A leucine on one strand of the target, a gamma-glutamylcyclotransferase AIG2-like domain-containing protein from Actinomycetota, marks the spot where both the framework and CDR2 of the starting nanobody meet it. A short polar loop lies just before it in the chain. All structures and binding changes described here are computed predictions, not laboratory measurements.

Target sequence: MTHVVTDLFVYGTLLPGDVRWPLLERYVTGEGRPDAVSGLLYDTGLDYPAAIFDESATELILGRRYSLRIDVIEEALRELDIEEDTVDGLYTRVEVTTQNGTKCWAYAYGTGLDLTPIPSGNWFDRPPRPPQQFNG

Starting nanobody sequence: QVQLVESGGGLVQAGGSLRLSCTASGRTSSIFKMAWFRQAPGKEREFLATVNWDDGRAYYMDSVKGRFTISRDKGKNTVYLQMDSLKPEDTAVYYCTAQLKDSLTENYWGQGTQVTVSS

Here is the predicted structure of the unmutated complex.
Amino acid sequence: MTHVVTDLFVYGTLLPGDVRWPLLERYVTGEGRPDAVSGLLYDTGLDYPAAIFDESATELILGRRYSLRIDVIEEALRELDIEEDTVDGLYTRVEVTTQNGTKCWAYAYGTGLDLTPIPSGNWFDRPPRPPQQFNG
Amino acid sequence: QVQLVESGGGLVQAGGSLRLSCTASGRTSSIFKMAWFRQAPGKEREFLATVNWDDGRAYYMDSVKGRFTISRDKGKNTVYLQMDSLKPEDTAVYYCTAQLKDSLTENYWGQGTQVTVSS
Repeated sequence: MTHVVTDLFVYGTLLPGDVRWPLLERYVTGEGRPDAVSGLLYDTGLDYPAAIFDESATELILGRRYSLRIDVIEEALRELDIEEDTVDGLYTRVEVTTQNGTKCWAYAYGTGLDLTPIPSGNWFDRPPRPPQQFNG
Repeated sequence: QVQLVESGGGLVQAGGSLRLSCTASGRTSSIFKMAWFRQAPGKEREFLATVNWDDGRAYYMDSVKGRFTISRDKGKNTVYLQMDSLKPEDTAVYYCTAQLKDSLTENYWGQGTQVTVSS
């Protein structure tokens, strides 16, 4: 019997409808489930979030849990690791346990950025960037 | 070292309201946060909401945000779940949980209380 972490917890740009969803979409089964992980969520000011996961935190990071296709899980994790290396923050893949009790992979902020708290834990509650028109 | 007893479950018609209570006993001075979960037959257990014991700040999953309110009364060692605008899909066994400051890897669970929402 083989047991590996087969779920991914996402809380930012990998969510459906955001810029990195097409990367994740090809590796998941189903539509995912809402979930949360104890920790602190921040806005990097660079159009992506930073998460610091911490079981002792009183705060929650809200997101979704996706099951990765078993036949391609090592490829999926490799591609996701590469993508997370393309941004500042020295992100690493860590194992977390969600509020629903599921062990998941997630990407944690390392260091190097000036972070602004998002107290609600919801990436979509971040302050808007200065106004810019979309047709440009 | 904490015992949790839920109450307030029962049968209610769709659109109605119900208030669940969960009273903690034992090492209640060490409570860090309390939460509500539910599980319908044949479905995965679902986290609903949590409340931080010291400051009362609450967090909600989207499925219940706006309809359910978690709160606590430290003097009574009790957490509540006010459930409004109930739907048949809310039918489940509801569980309260507690996490202690000195045992963050252990969650304590109540026995659950049945909520049935009829159409």

Residues are numbered sequentially along each chain, not by an antibody scheme. The leucine, target Leu60, initially contacts binder Phe47, Thr50 and Tyr59, while the binder's CDRs meet the loop around target Ser56 and Thr58. The framework also reaches target Pro34, Asp35, Gln99 and Asn100, and its Glu44 forms salt bridges with target Arg33 and Arg65. Every substitution below is in the binder.

Round 1 introduces Lys33Thr and Asn52Ser. Lys33, in CDR1, grazes target Ser38, Ala57 and Leu60; Asn52, in CDR2, rests against target Thr58 and hydrogen-bonds to its backbone. The modeled complex suggests that the pair loosens binding relative to the starting design, which remains the current lead. No reliable pose emerges. The shorter side chains may fail to reach the loop, but their effects cannot be separated.

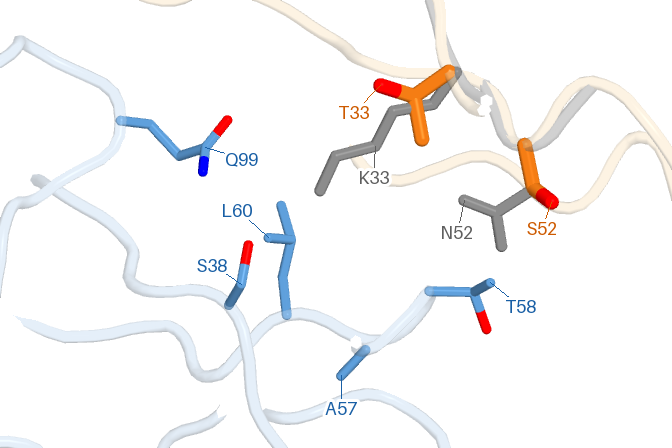
Lys33Thr and Asn52Ser are overlaid on the earlier pose near target Ser38, Ala57, Thr58 and Leu60, with old side chains gray, new ones orange and target residues blue. In every panel, a dashed line is a polar contact in that particular model; some don't hold up in repeat predictions, and the text doesn't count them.

Round 2 tests Phe32Val in CDR1, where the phenyl ring lies against target Thr58. Adding this substitution is expected to make binding weaker, and it is dropped. The variant cannot be placed with confidence. The starting design may depend on a contact with Thr58 that the shorter valine cannot supply.

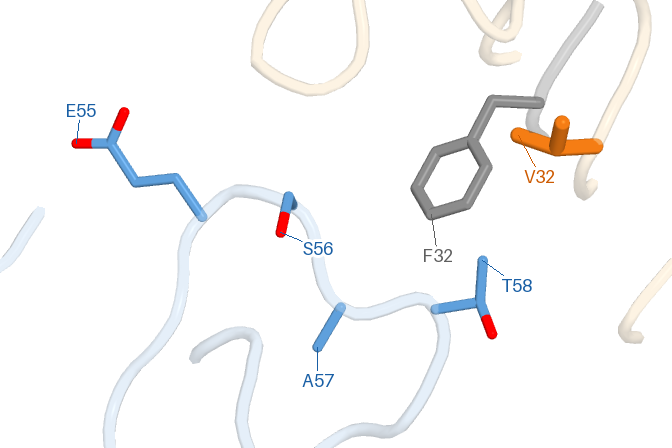
Phe32Val is shown beside target Glu55, Ser56, Ala57 and Thr58.

Round 3 combines Lys33Phe, Arg57Lys and Asn107Thr. Lys33 lightly touches target Ser38, Ala57 and Leu60, Arg57 in CDR2 brushes target Pro119, and Asn107 in CDR3 has no stable partner. The predicted verdict is reduced binding, so the starting design stands. The pose is uncertain, leaving no contacts to show which substitution is responsible.

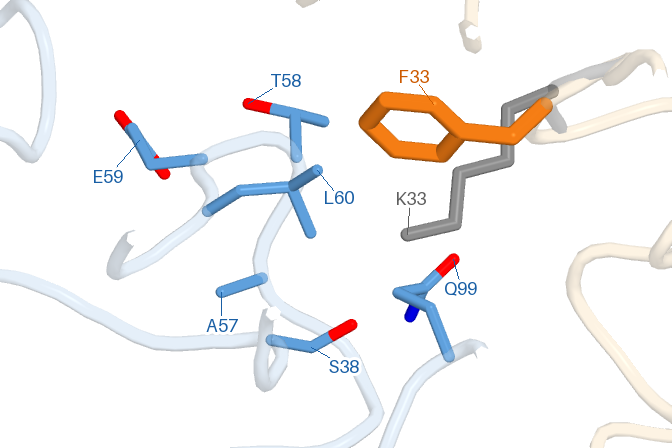
Lys33Phe is overlaid on the earlier pose near target Ser38, Ala57 and Leu60.

Round 4 pairs Tyr59Phe in CDR2 with Leu104Tyr in CDR3. Tyr59 sits against target Glu59 and Leu60, and Leu104 against target Ser56. In the prediction, the pair renders the binder more potent at binding the target, and this variant becomes the current lead. Phe59 extends its contacts to target Thr58, and Tyr104 to target Glu55. Binder Arg57 gains a salt bridge with target Glu59, binder Asn52 moves its hydrogen bond from the backbone to the side chain of Thr58, and binder Phe32 leaves that threonine. The gain may reflect this resettling around the loop, though neither substitution can be credited alone.

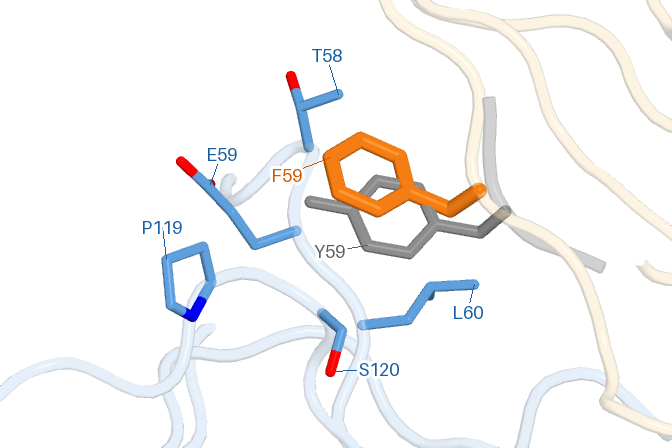
Tyr59Phe is shown with target Thr58, Glu59 and Leu60.

Round 5 makes Phe32Thr and the reversion Tyr104Leu. Phe32 now contacts target Ser56, and Tyr104 covers target Glu55 and Ser56. The modeled complex suggests that binding is essentially unchanged, and the current lead is kept. Thr32 has no persistent contact, Leu104 retains Ser56, and binder Lys33 gains a hydrogen bond to the backbone of target Ala57. Either the aromatic rings contribute little in this background or the new bond offsets their loss.

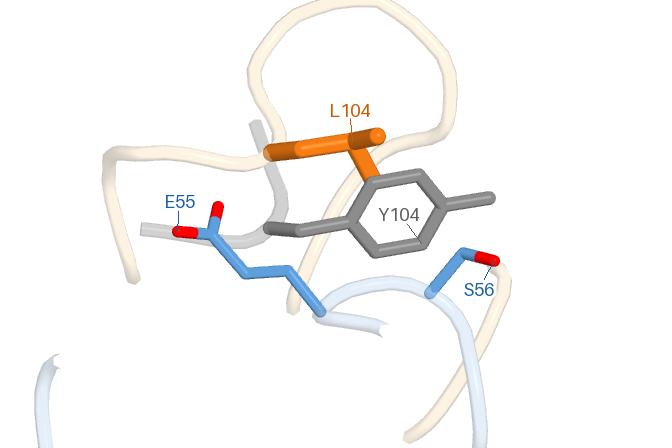
Tyr104Leu is shown next to target Glu55 and Ser56.

Round 6 tests Tyr104Asn alone, replacing the ring that covers target Glu55 and Ser56. By prediction, it should make binding about the same, and it is not carried forward. Asn104 only skims Glu55, which implies that packing from this position adds little.

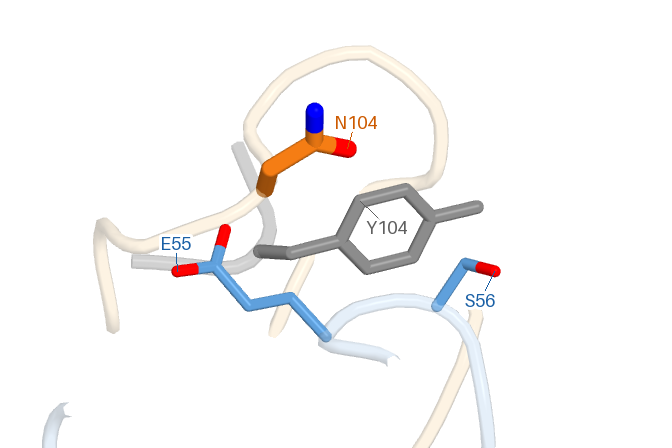
Tyr104Asn is shown next to target Glu55 and Ser56.

Round 7 introduces Asn52Arg, replacing the amide that touches and hydrogen-bonds to target Thr58. The computed verdict is greatly reduced binding, and the current lead stays. No dependable pose is found. Arginine is probably too long for a close polar fit with the threonine, and it also adds a charge.

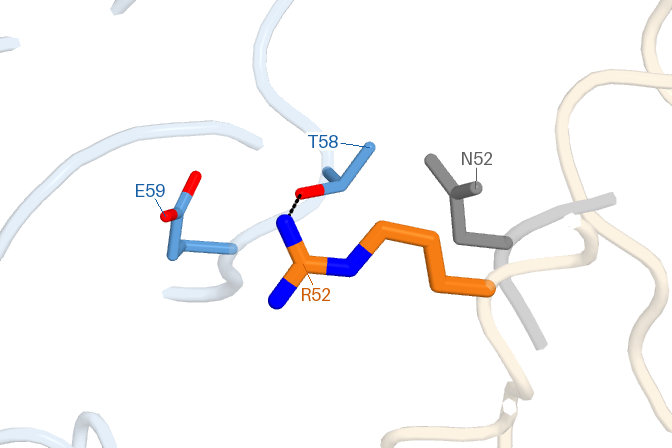
Asn52Arg is shown with target Thr58 and Glu59.

Round 8 combines Asn52Gln, Phe59Trp and Gln99Lys. Asn52 bonds to target Thr58, Phe59 spans target Thr58 to Leu60, and the binder's own Gln99, in CDR3, grazes target Glu55. The set is predicted to render the binder far less potent at binding and is discarded. Its placement is unresolved. Larger side chains at positions 52 and 59 could crowd Thr58, but no single cause is isolated.

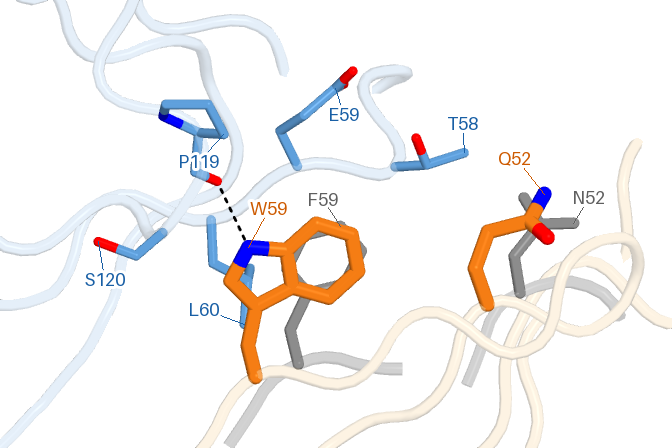
Phe59Trp and Asn52Gln are shown near target Thr58, Glu59 and Leu60.

Round 9 tests Thr50Glu in CDR2, where the threonine leans on target Leu60. The modeled complex suggests that this substitution sharply loosens binding, so Thr50 is retained. The variant has no trustworthy pose. A likely reason is the cost of burying a larger, charged side chain against a hydrophobic leucine.

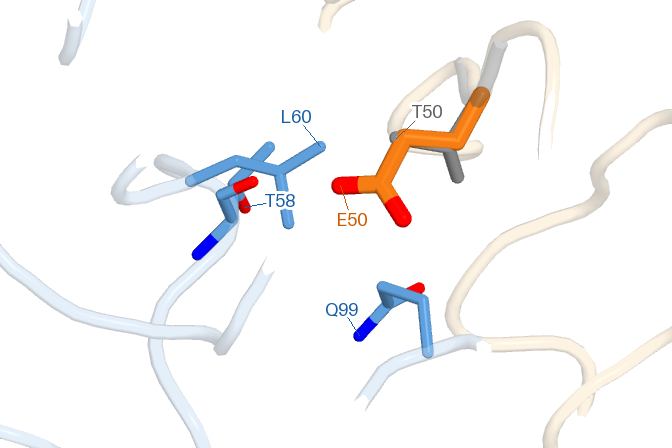
Thr50Glu is overlaid on the earlier pose near target Thr58, Leu60 and Gln99.

Round 10 pairs Lys33Trp with the reversion Phe59Tyr. In the current lead, Lys33 hydrogen-bonds to target Ser38, and Phe59 lies along target Thr58 to Leu60. Adding the pair is expected to make binding much weaker, and neither is kept. No pose can be assigned confidently. Because Tyr59 is accommodated in the starting complex, suspicion falls more on exchanging the lysine's flexible amine for a bulky indole, although that change is not tested alone.

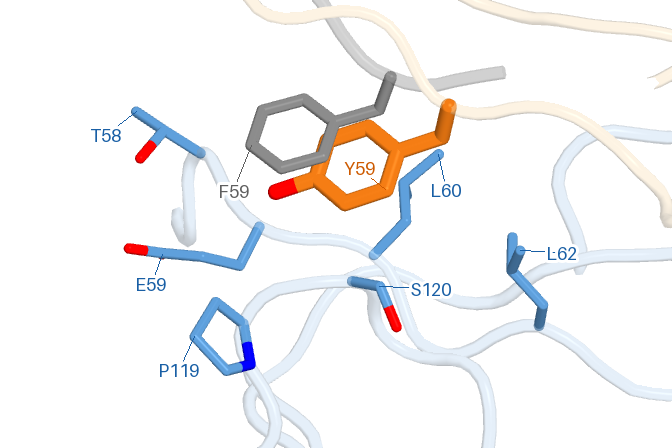
Phe59Tyr is shown with target Thr58, Glu59, Leu60 and Leu62.

Round 11 tests Arg57Lys by itself, at the CDR2 residue that forms a salt bridge with target Glu59. The predicted verdict is improved binding, and the variant becomes the current lead. Lys57 gives up the salt bridge and only brushes target Thr58, so the contacts do not explain the gain.

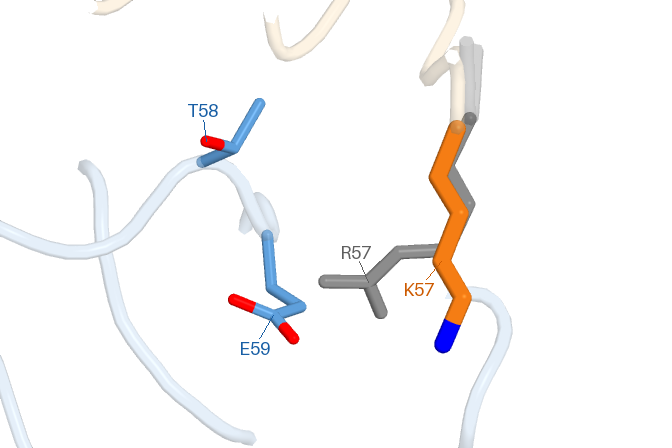
Arg57Lys is shown beside target Thr58 and Glu59.

Round 12 combines Phe32Met, Phe59Ala and Tyr104Asp. At this stage Phe32 contacts target Ser56 and Ala57, Phe59 spans target Thr58 to Leu60, and Tyr104 meets Ser56. As modeled, the set renders the binder more potent at binding, and all three substitutions enter the current lead. Met32 keeps Ser56, Ala59 keeps Leu60, Asp104 has no stable contact, and binder Thr50 no longer packs against Leu60. Binder Lys33 gains hydrogen bonds to the backbone of target Glu55 and Ala57. Removing aromatic bulk may let its amine reach the loop's carbonyl oxygens, though the share of each substitution is unknown.

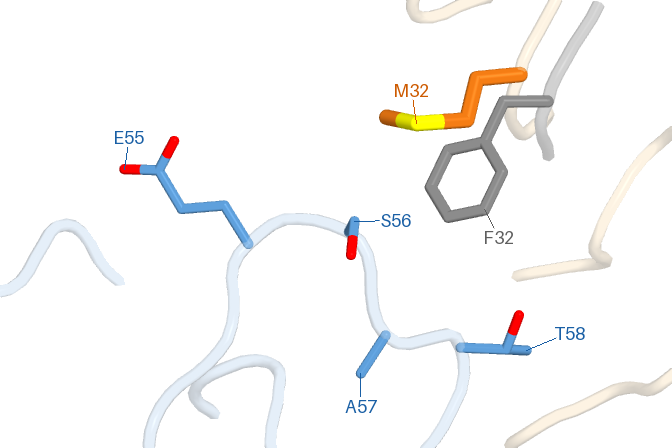
Phe32Met is shown with target Glu55, Ser56, Ala57 and Thr58.

Round 13 makes Asn52Asp and Lys57Gly. Asn52 hydrogen-bonds to target Thr58, which Lys57 touches lightly. The modeled complex suggests that the pair loosens binding severely, and the current lead stands. Asp52 nevertheless keeps both the bond and the packing, and Gly57 still grazes Thr58, so the contacts leave the loss unexplained. A more negative CDR2 near target Glu59, or extra flexibility from glycine, could be responsible.

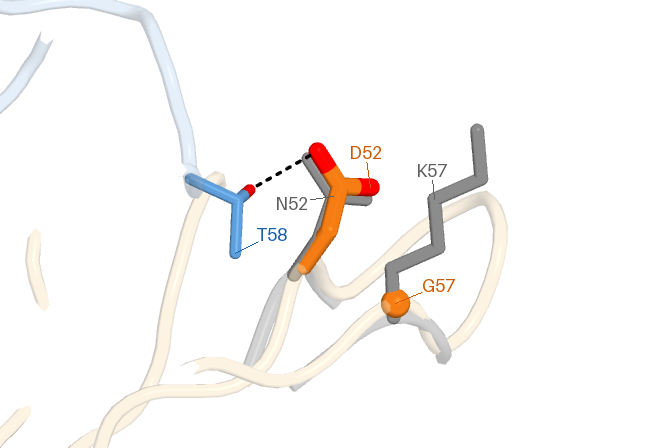
Asn52Asp and Lys57Gly are shown around target Thr58.

Round 14 pairs Met32Lys with Ala59Phe. Met32 rests on target Ser56, and Ala59 on target Leu60. Adding both is predicted to make binding much weaker, and they are set aside. The pose is no longer well defined. Earlier leads accommodate Phe59, so a new positive charge beside binder Lys33 is a plausible cause, but the ring may also suit the adjusted interface poorly.

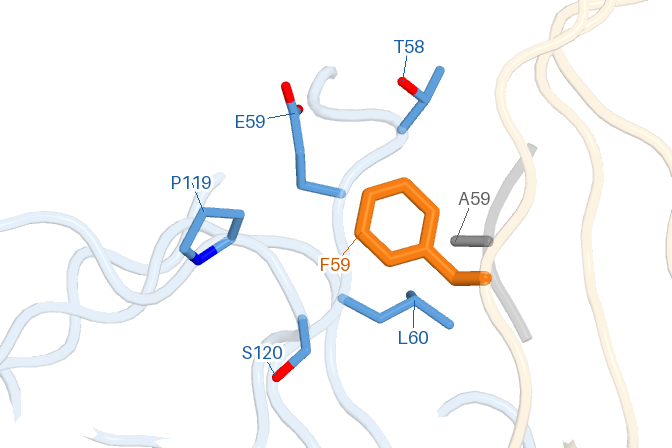
Ala59Phe is shown near target Thr58, Glu59 and Leu60.

Round 15 combines Lys33Val, Asn52Lys and Ala58Tyr. Lys33 bonds to target Ser38 and to the backbone of target Glu55 and Ala57, Asn52 bonds to target Thr58, and Ala58 in CDR2 skims that threonine. The computed verdict is greatly reduced binding, leaving the current lead in place. No convincing pose results. Disrupting the hydrogen bonds from CDR1 and CDR2 together is a likely reason, and the tyrosine's bulk may contribute.

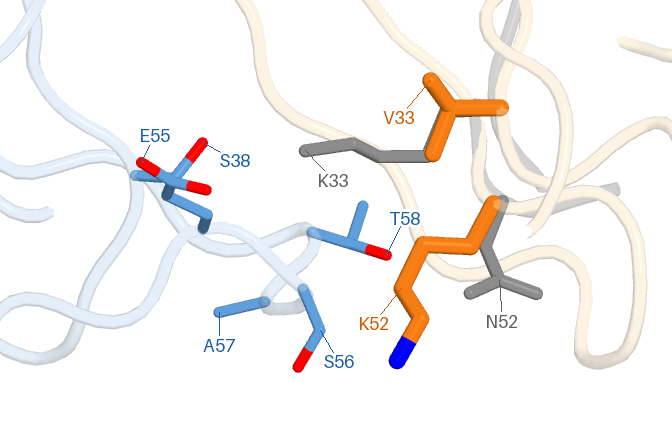
Lys33Val and Asn52Lys are overlaid on the earlier pose near target Ser38, Glu55, Ala57 and Thr58.

Round 16 introduces Asn52Ala, Lys57Ala and Ala58Lys. Asn52 hydrogen-bonds to target Thr58, while the other two lie at its edge. The set is predicted to render the binder far less potent at binding and is not adopted. None of the new residues holds a contact, and the binder shifts. Its Met32 moves from target Ser56 to Thr58, its Lys33 loses the bond to target Glu55, and its Phe47 leaves target Gln99. Binder Glu44 and Glu46 make new contacts with target Arg33 and Pro34, respectively. The shift suggests that the hold of CDR2 on Thr58 helps position the whole nanobody.

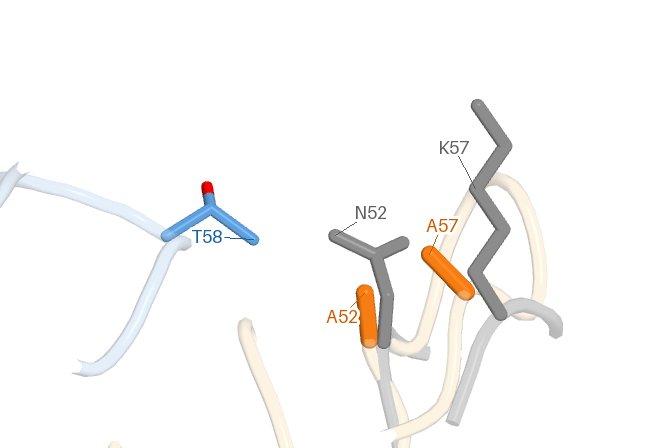
Asn52Ala and Lys57Ala are shown near target Thr58, with the old binder overlaid on the new pose.

The best design overall is the lead from round 12, which differs from the start by Phe32Met, Arg57Lys, Tyr59Ala and Leu104Asp. It is predicted to bind far better than the starting nanobody, and its interface is modeled with confidence.

Final nanobody sequence: QVQLVESGGGLVQAGGSLRLSCTASGRTSSIMKMAWFRQAPGKEREFLATVNWDDGKAAYMDSVKGRFTISRDKGKNTVYLQMDSLKPEDTAVYYCTAQLKDSDTENYWGQGTQVTVSS

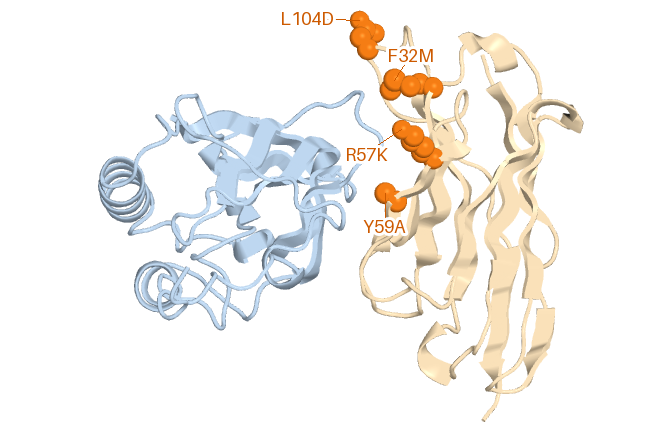
The whole final complex is shown with the target pale blue, the binder pale orange and the side chains that differ from the start as orange spheres.

Against this target, the predictions favor a binder that hydrogen-bonds to the loop from Glu55 to Thr58 and packs against the neighboring strands. Binder position 33 suits lysine, whose long, flexible side chain reaches target Ser38 and the loop backbone. Position 52 suits asparagine, a compact neutral amide matched to target Thr58. Every variant that replaces either fares worse, although only Asn52Arg is tested alone. The framework, which is never varied, supplies much of the remaining interface: Phe37 and Phe47 meet target Gln99, Phe47 also meets target Leu60 and Asn100, Met61 covers target Pro34 to Ala36, Glu44 pairs with target Arg65, and Asp62 bonds to target Asn122.

Around this core, the predictions favor lysine over arginine at binder position 57, and methionine at 32 in combination with alanine at 59, while position 104 accepts varied chemistry. They argue against an acidic residue at position 50 beside target Leu60, against long or charged residues at 52 and, more tentatively, against hydrophobic residues at 33 or lysine at 32. Preserving the hydrogen bonds to the target's loop appears to matter more for predicted binding than covering that loop with aromatic rings.